The starting design is a helical minibinder of 92 residues, lying against a YARHG domain-containing protein from Ciceribacter.

Target sequence: MLTIVVPLCAVTSEQVFAQDYDRMSCDELWYERNAIYAAKGYCFKTDRARSVFGRACFPPFGKLTRNETQRVNLIEQWERYYGCR

Starting design: GEEEELIRKVYKEFSDFNKEVAKLRASMAKRAAKTGKPTLDDEDREMANKLKSEVKSFIESDIFKELEKEDGEEAKALYESILDDYEFLKSN

Predicted structure:
Amino acid sequence: MLTIVVPLCAVTSEQVFAQDYDRMSCDELWYERNAIYAAKGYCFKTDRARSVFGRACFPPFGKLTRNETQRVNLIEQWERYYGCR
Amino acid sequence: GEEEELIRKVYKEFSDFNKEVAKLRASMAKRAAKTGKPTLDDEDREMANKLKSEVKSFIESDIFKELEKEDGEEAKALYESILDDYEFLKSN
Repeated sequence: MLTIVVPLCAVTSEQVFAQDYDRMSCDELWYERNAIYAAKGYCFKTDRARSVFGRACFPPFGKLTRNETQRVNLIEQWERYYGCR
Repeated sequence: GEEEELIRKVYKEFSDFNKEVAKLRASMAKRAAKTGKPTLDDEDREMANKLKSEVKSFIESDIFKELEKEDGEEAKALYESILDDYEFLKSN
């Protein structure tokens, strides 16, 4: 089973301090993952997400680049590892 | 249509603004998770003040006044979301 090496494939103009996903709580992982979607104009529908990220959505309406998708996938792997709900 | 073109123009003009507001909201949420208080630090507050000035100018523009007149669901949602972000920036 291969450990994912994020920095090689996930180059965007923004390196986030949250490279330490393995030390984040489930809530922090949730915020990190959804912040990526929010920056891309995702239209959140749940009360929790809307209370955090607001009601605005805009193009590209949550369509992620390849690098952003890889980052989301990594965060989701950590969420699964910790058994986040 | 004319409404769709207006909406596209607003999205294009507000592209950077929307991204920066999303960053501020995310920063606030992360701080709330760590400290229990959804606050902005000095750097984020400076950005919030800049964005507040930008959206205030936009709300006074002819483009926003035209948006207010549109009856479509997307136009109404966009109009309300801009006001919602302005209230967020004024509060922080």

Every structure and change in binding described here is a computational prediction, and none is an experimental observation.

The binder's first helix supplies most of the interface. Its Tyr11 rests against target loop residues Phe58, Pro59 and Phe61, and its Asn18 and Lys19 also meet Phe58. Further along, binder Ala22 touches target Ala38, and binder Arg25 lies against target Phe53 and Gly54. Binder Ala29 and Ala33 contact target Tyr31, binder Lys30 forms a salt bridge with target Glu32, and binder Lys34 reaches target Glu28. From the fourth helix, binder Ser81 touches target Ala56. All swaps are made in the binder.

## Mutant 1: Lys19Asp + Ala26Ser + Lys30Phe

Lys19 touches target Phe58, Ala26 grazes target Ala35 and Phe53, and Lys30 pairs with target Glu32. Were the binder to take on these swaps, the predicted result would be a large loss of binding. The mutant has no reliable placement on the target. Removing the salt bridge may contribute, but the three effects cannot be separated.

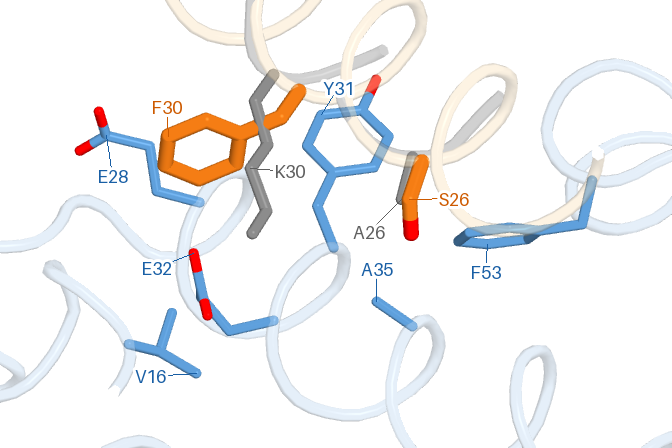
Ala26Ser and Lys30Phe, laid onto the earlier pose near target Tyr31, Glu32, Ala35 and Phe53, with old side chains gray, new ones orange and target residues blue. Each close-up shows one of several predicted models, with close polar atoms joined by dashes; a bond that most other predictions lack is treated as absent in the text.

## Mutant 2: Ala29Gly

Ala29 sets its methyl group against target Tyr31. The forecast for Ala29Gly is a steep loss in affinity, with no well-defined complex. Glycine removes the methyl and makes a helix more flexible, costs that the starting interface apparently cannot absorb.

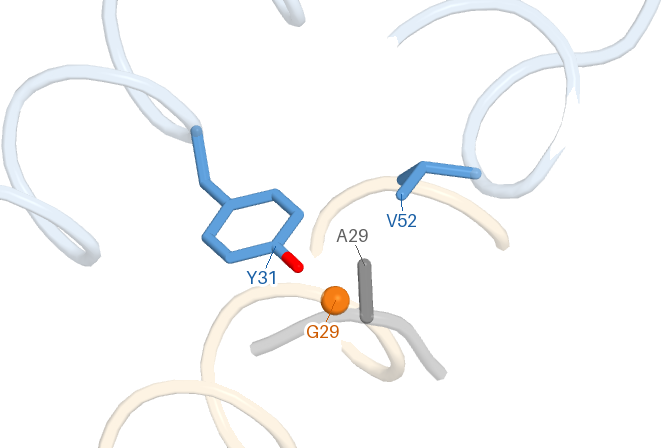
Ala29Gly beside target Tyr31 and Val52.

## Mutant 3: Ala33Gly + Glu80Met

Ala33 also rests on target Tyr31, while Glu80, on the fourth helix, brushes target Arg55. Relative to the best design so far, this pair is predicted to bind far worse. Its position on the target is uncertain. Either a looser helix or the loss of a negative charge near the arginine could be responsible.

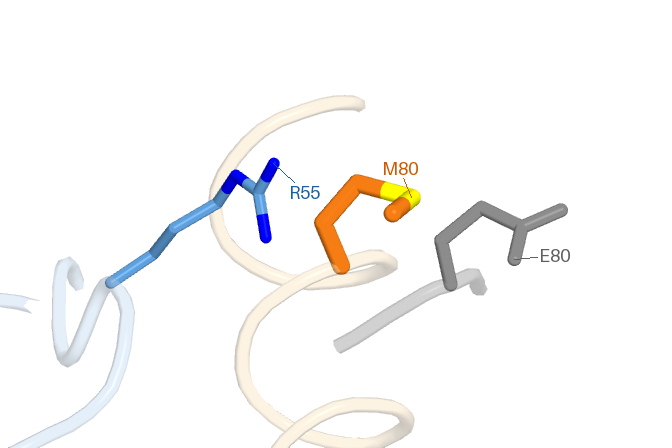
Glu80Met near target Arg55.

## Mutant 4: Ala33Met + Glu80Arg

The same positions, beside target Tyr31 and Arg55, now both receive long side chains. After these swaps, the binder is expected to show a large loss in affinity, and no clear binding mode emerges. Methionine may fit poorly at the ring, or the two arginines may repel each other.

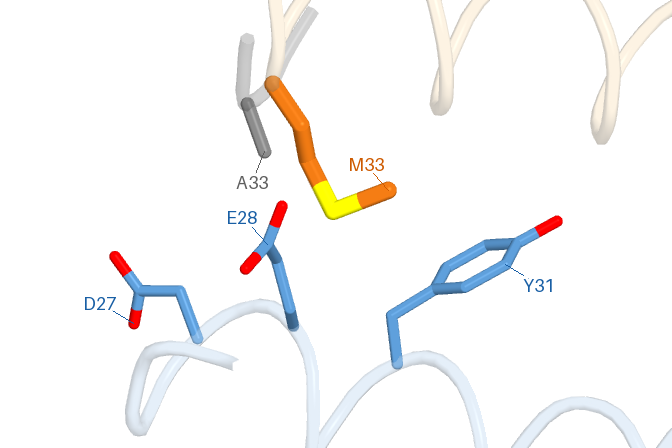
Ala33Met with target Asp27, Glu28 and Tyr31.

## Mutant 5: Asn18Asp + Lys19Glu + Ala29Ile

Asn18 and Lys19 adjoin target Phe58, and Ala29 adjoins target Tyr31. As a result of these swaps, predicted affinity falls sharply, and the new contacts cannot be assigned. Two carboxylates beside a nonpolar ring are a plausible burden, as is the extra bulk at position 29.

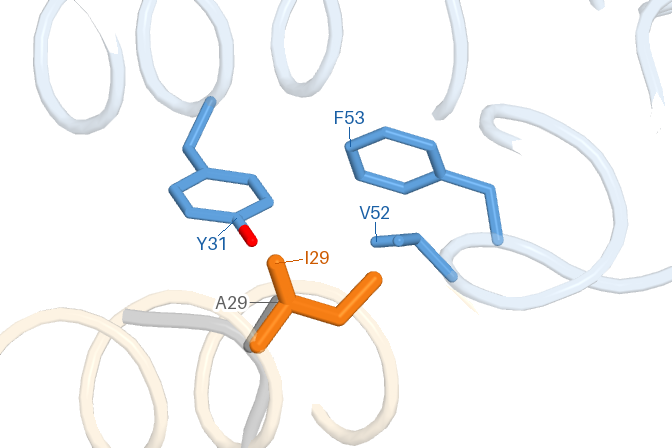
Ala29Ile, laid onto the earlier pose near target Tyr31, Val52 and Phe53.

## Mutant 6: Asn18Asp + Lys19Pro + Ala33Gln

These swaps alter the same two neighbours of target Phe58, along with Ala33 at target Tyr31. Were the binder to adopt them, modelled binding would be much weaker, with no settled arrangement of the partners. Proline is a natural suspect because it interrupts helical hydrogen bonding, although it is not tested alone.

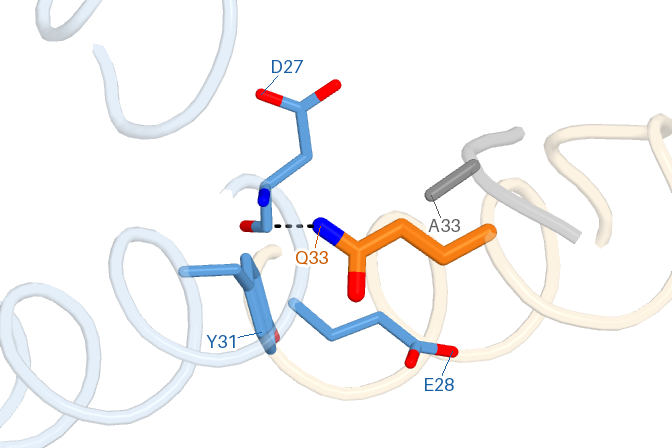
Ala33Gln near target Asp27, Glu28 and Tyr31.

## Mutant 7: Asn18Glu

Asn18 presents a neutral amide to target Phe58. The computed outlook for glutamate here is a large drop in affinity, and the binder's placement becomes doubtful. A likely reason is that a carboxylate gives up water at considerable cost, which the face of a phenyl ring cannot repay.

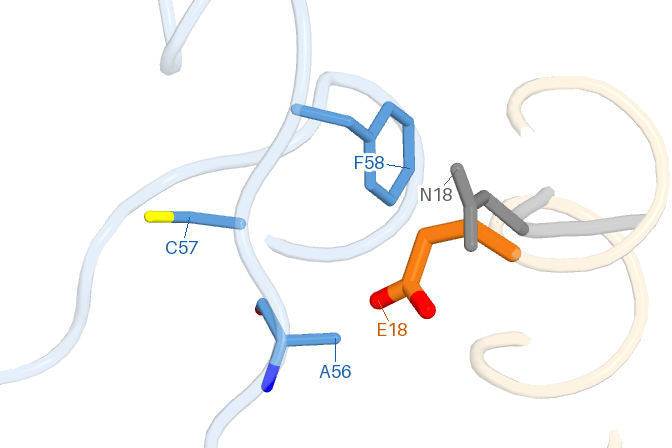
Asn18Glu, laid onto the earlier pose beside target Ala56, Cys57 and Phe58.

## Mutant 8: Ala22Asp

Ala22 makes a small nonpolar contact with target Ala38. Compared with the best design so far, Ala22Asp is expected to bind far more weakly. No dependable bound structure results. Aspartate presumably brings a charge into a hydrophobic spot that offers it no partner.

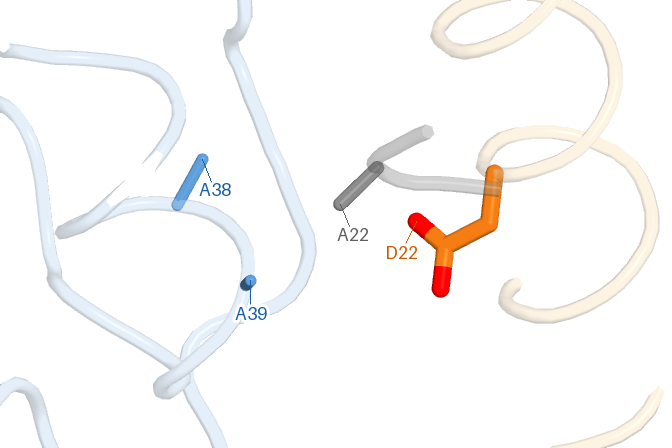
Ala22Asp next to target Ala38 and Ala39.

## Mutant 9: Tyr11Phe

Tyr11 lies against target Phe58, Pro59 and Phe61, and this swap removes only its hydroxyl. Afterward, the binder shows a severe loss in predicted affinity and has no clear seat on the target. The starting contacts include no hydrogen bond from that hydroxyl and leave the result unexplained.

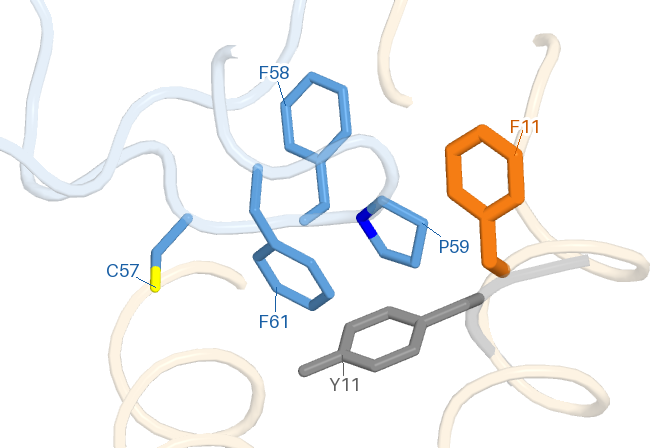
Tyr11Phe with target Phe58, Pro59 and Phe61.

## Mutant 10: Asp85Phe

Asp85, on the fourth helix, only just reaches target Ala56. With phenylalanine in its place, computed affinity decreases greatly and the geometry of the complex is unresolved. So slight an original contact does not account for the loss.

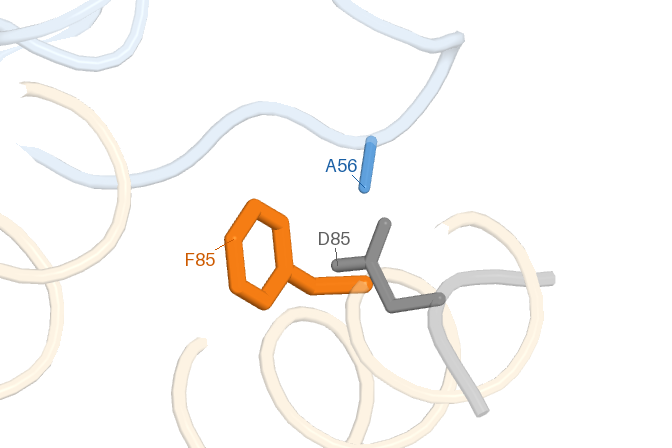
Asp85Phe near target Ala56.

## Mutant 11: Glu20Ala + Ser81Phe

Glu20, on the first helix, has no persistent contact with the target, whereas Ser81 meets target Ala56. Taking on both swaps would bring a large predicted loss of binding. The mutant cannot be placed with confidence. A phenyl ring may be too large for the serine's space, though Glu20Ala could also matter. The starting design remains the best design so far.

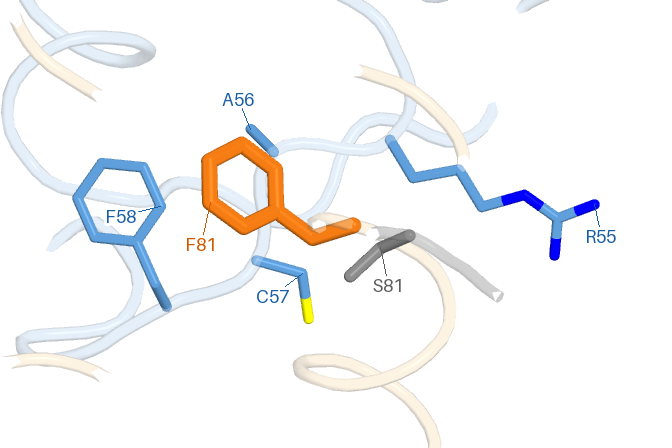
Ser81Phe beside target Arg55, Ala56, Cys57 and Phe58.

## Mutant 12: Ala26Ile

Ala26, on the first helix, makes only glancing contact with target Ala35 and Phe53. The prediction for Ala26Ile is a gain in affinity. Isoleucine nestles against target Ala35, Ala38, Ala39 and Phe53, probably filling a hydrophobic hollow that alanine leaves open.

Other contacts adjust. Binder Ala22 trades target Ala38 for Phe58, binder Asp84 meets target Arg55, and binder Tyr11 releases target Phe58 and Pro59. The swap is carried forward.

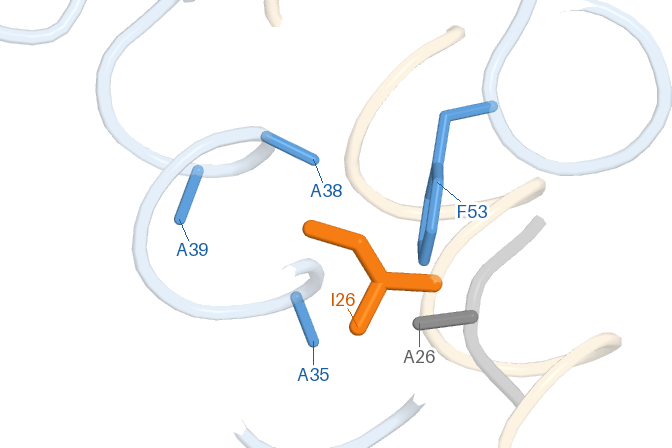
Ala26Ile with target Ala35, Ala38, Ala39 and Phe53.

## Mutant 13: Lys19Ala + Ala22Met + Ala33Ile

Lys19 and Ala22 now both touch target Phe58, and Ala33 touches target Tyr31. Relative to the best design so far, this mutant is predicted to bind better. Ala19 retains the contact with Phe58, Met22 spans target Ala38, Phe53 and Phe58, and Ile33 covers target Glu28 as well as Tyr31.

Binder Ile26 loses target Ala35, but its backbone gains a hydrogen bond to target Tyr31, while binder Asp84 gains one to the backbone of target Arg55. Broader nonpolar burial is the likely benefit, though no single swap can be credited. All three are kept.

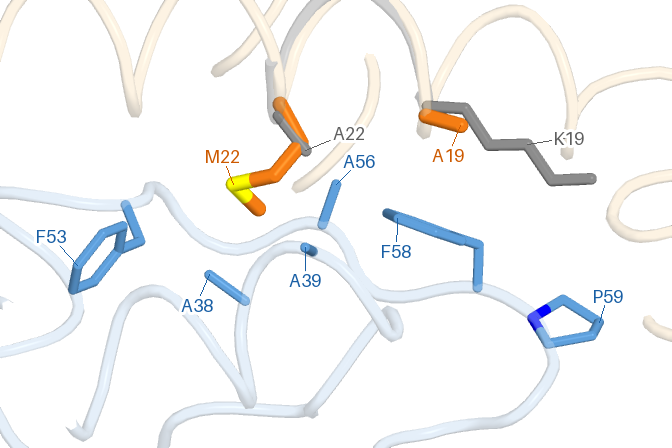
Ala22Met and Lys19Ala near target Ala38, Phe53, Phe58 and Pro59.

## Mutant 14: Asp84Asn

Asp84 lies against target Arg55 and hydrogen-bonds to its backbone. After Asp84Asn, the binder is expected to show much lower affinity than the best design so far. Asn84 merely skims Arg55, and the binder shifts. Its Tyr11 moves from target Phe61 to Phe58, its Phe14 also meets Phe58, and its Arg25 reaches target Val52. Binder Ala19 loses target Phe58, and binder Met22 loses target Phe53.

Since the two side chains are nearly the same size, the charged carboxylate, a stronger hydrogen-bond acceptor than the amide, seems to be what anchors this edge.

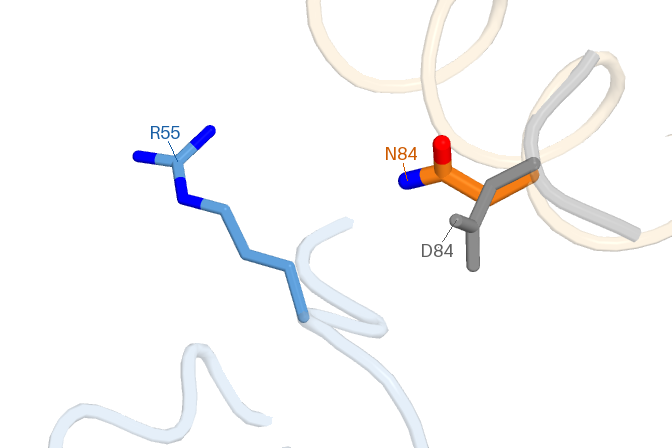
Asp84Asn beside target Arg55, with the old binder laid onto the new pose.

## Mutant 15: Asn18Ala + Ala29Gly

Asn18 contacts target Phe58, and Ala29 contacts target Tyr31. As a result of shortening both, predicted affinity increases. Ala18 stays against Phe58, Gly29 hardly reaches Tyr31, and binder Arg25 gains a hydrogen bond to the backbone of target Phe53.

Alanine favours helices and plausibly suits the phenyl ring better than a polar amide does. Ala29Gly alone is very costly in the starting design, so either the remodelled interface accommodates it or Asn18Ala outweighs it. Both swaps are carried forward.

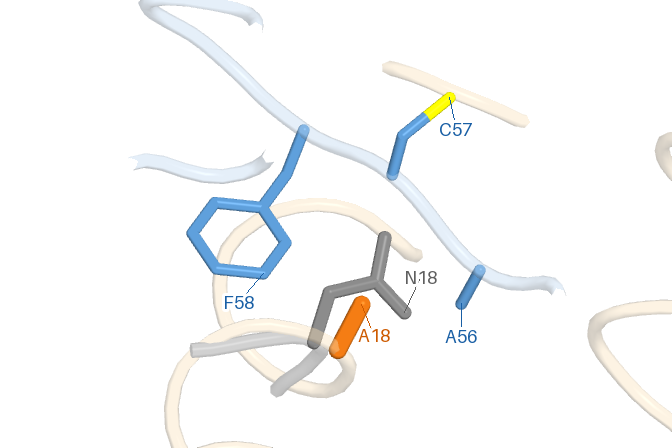
Asn18Ala with target Ala56, Cys57 and Phe58.

## Mutant 16: Ala18Val + Ile33Val

Ala18 touches target Phe58, while Ile33 lies across target Glu28 and Tyr31. Were both to become valine, the modelled result would be a large loss of binding. Val18 adds a contact with target Ala56, and Val33 keeps the same partners. Binder Glu80 and Asp84 form salt bridges with target Arg55, but Asp84 gives up its close packing there and its hydrogen bond to the backbone.

As with Asp84Asn, the decline accompanies the loss of that bond, which suggests that salt bridges do not replace it. Which valine is responsible is unclear, and neither is kept.

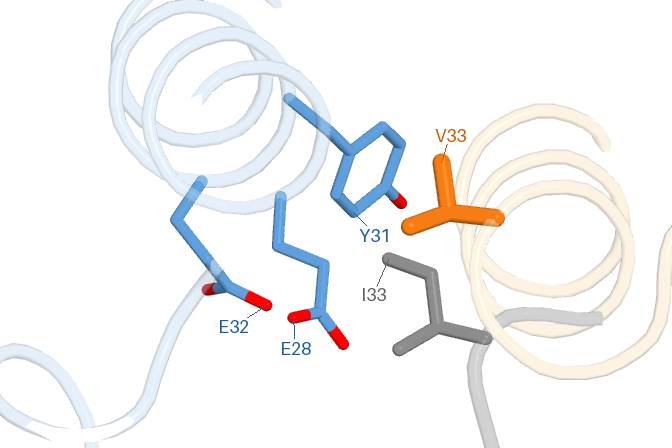
Ile33Val near target Glu28, Tyr31 and Glu32.

## Mutant 17: Ser53Ala

Binder Ser53, on the second helix, has no lasting contact with the target. The forecast for Ser53Ala is no real difference in affinity. Alanine likewise finds no steady partner, which probably explains the result, and the swap is not retained.

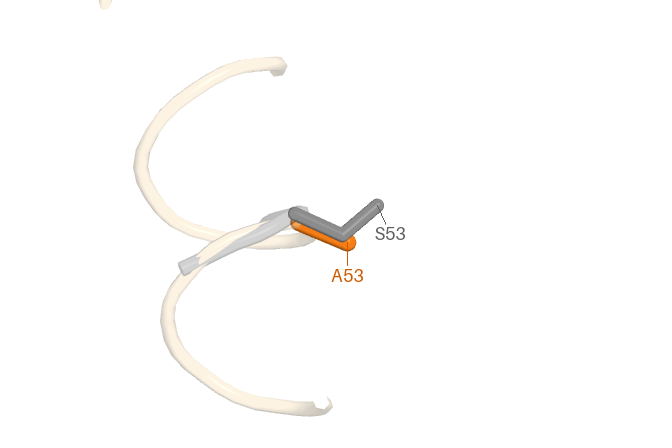
Ser53Ala, with no target residue close enough to be drawn.

## Mutant 18: Arg45Lys

Binder Arg45 also sits on the second helix, outside the interface. Relative to the best design so far, Arg45Lys is predicted to bind about the same. Lysine preserves the charge and makes no stable target contact, so presumably little changes. Arginine stays.

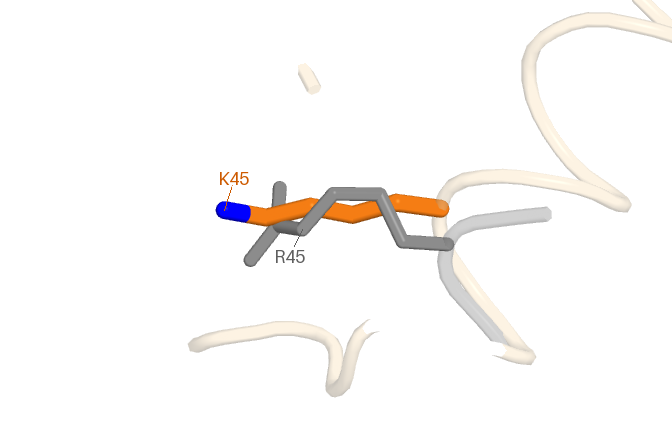
Arg45Lys, with no target residue near enough to appear.

## The resulting design

The best design overall is mutant 15, which carries Asn18Ala + Lys19Ala + Ala22Met + Ala26Ile + Ala29Gly + Ala33Ile. It is predicted to bind far better than the start, and its interface is modelled with confidence.

Final sequence: GEEEELIRKVYKEFSDFAAEVMKLRISMGKRAIKTGKPTLDDEDREMANKLKSEVKSFIESDIFKELEKEDGEEAKALYESILDDYEFLKSN

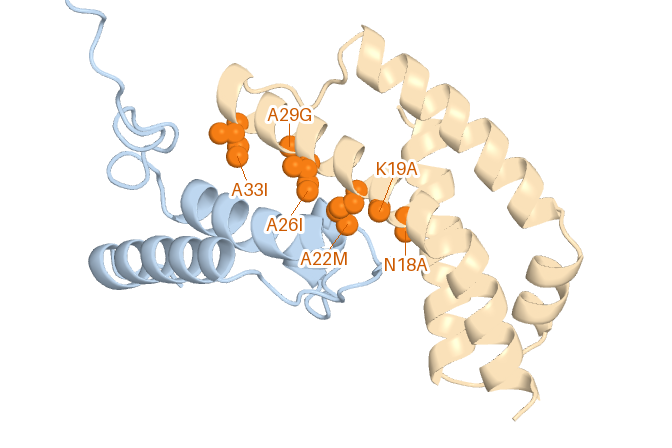
The whole final complex, with the target pale blue, the binder pale orange and side chains that differ from the start as orange spheres.

Against this target, the predictions favour a helix with a nonpolar centre: isoleucine at binder position 26 against target Ala38, Ala39 and Phe53, and methionine at 22 reaching from that patch to target Phe58. They also favour small alanines at binder positions 18 and 19 beside Phe58, and isoleucine at 33 over target Glu28 and Tyr31. Of these swaps, only Ala26Ile has its benefit shown in isolation.

Polar contacts border this centre. Binder Asp84 and Arg25 hydrogen-bond to the target backbone at Arg55 and Phe53, respectively. Binder Lys30 pairs with target Glu32 and bonds through its own backbone to target Tyr31. The predictions also favour keeping binder Tyr11 at target Phe61 and the small Ser81 beside target Arg55 and Ala56.

They weigh against acidic side chains at binder positions 18 and 22, phenylalanine at 11, 85 and possibly 81, and changes that break the bond from Asp84 to the target backbone. Glycine at binder position 29 depends on its surroundings, so a swap rejected in one design may deserve another test once the interface has changed.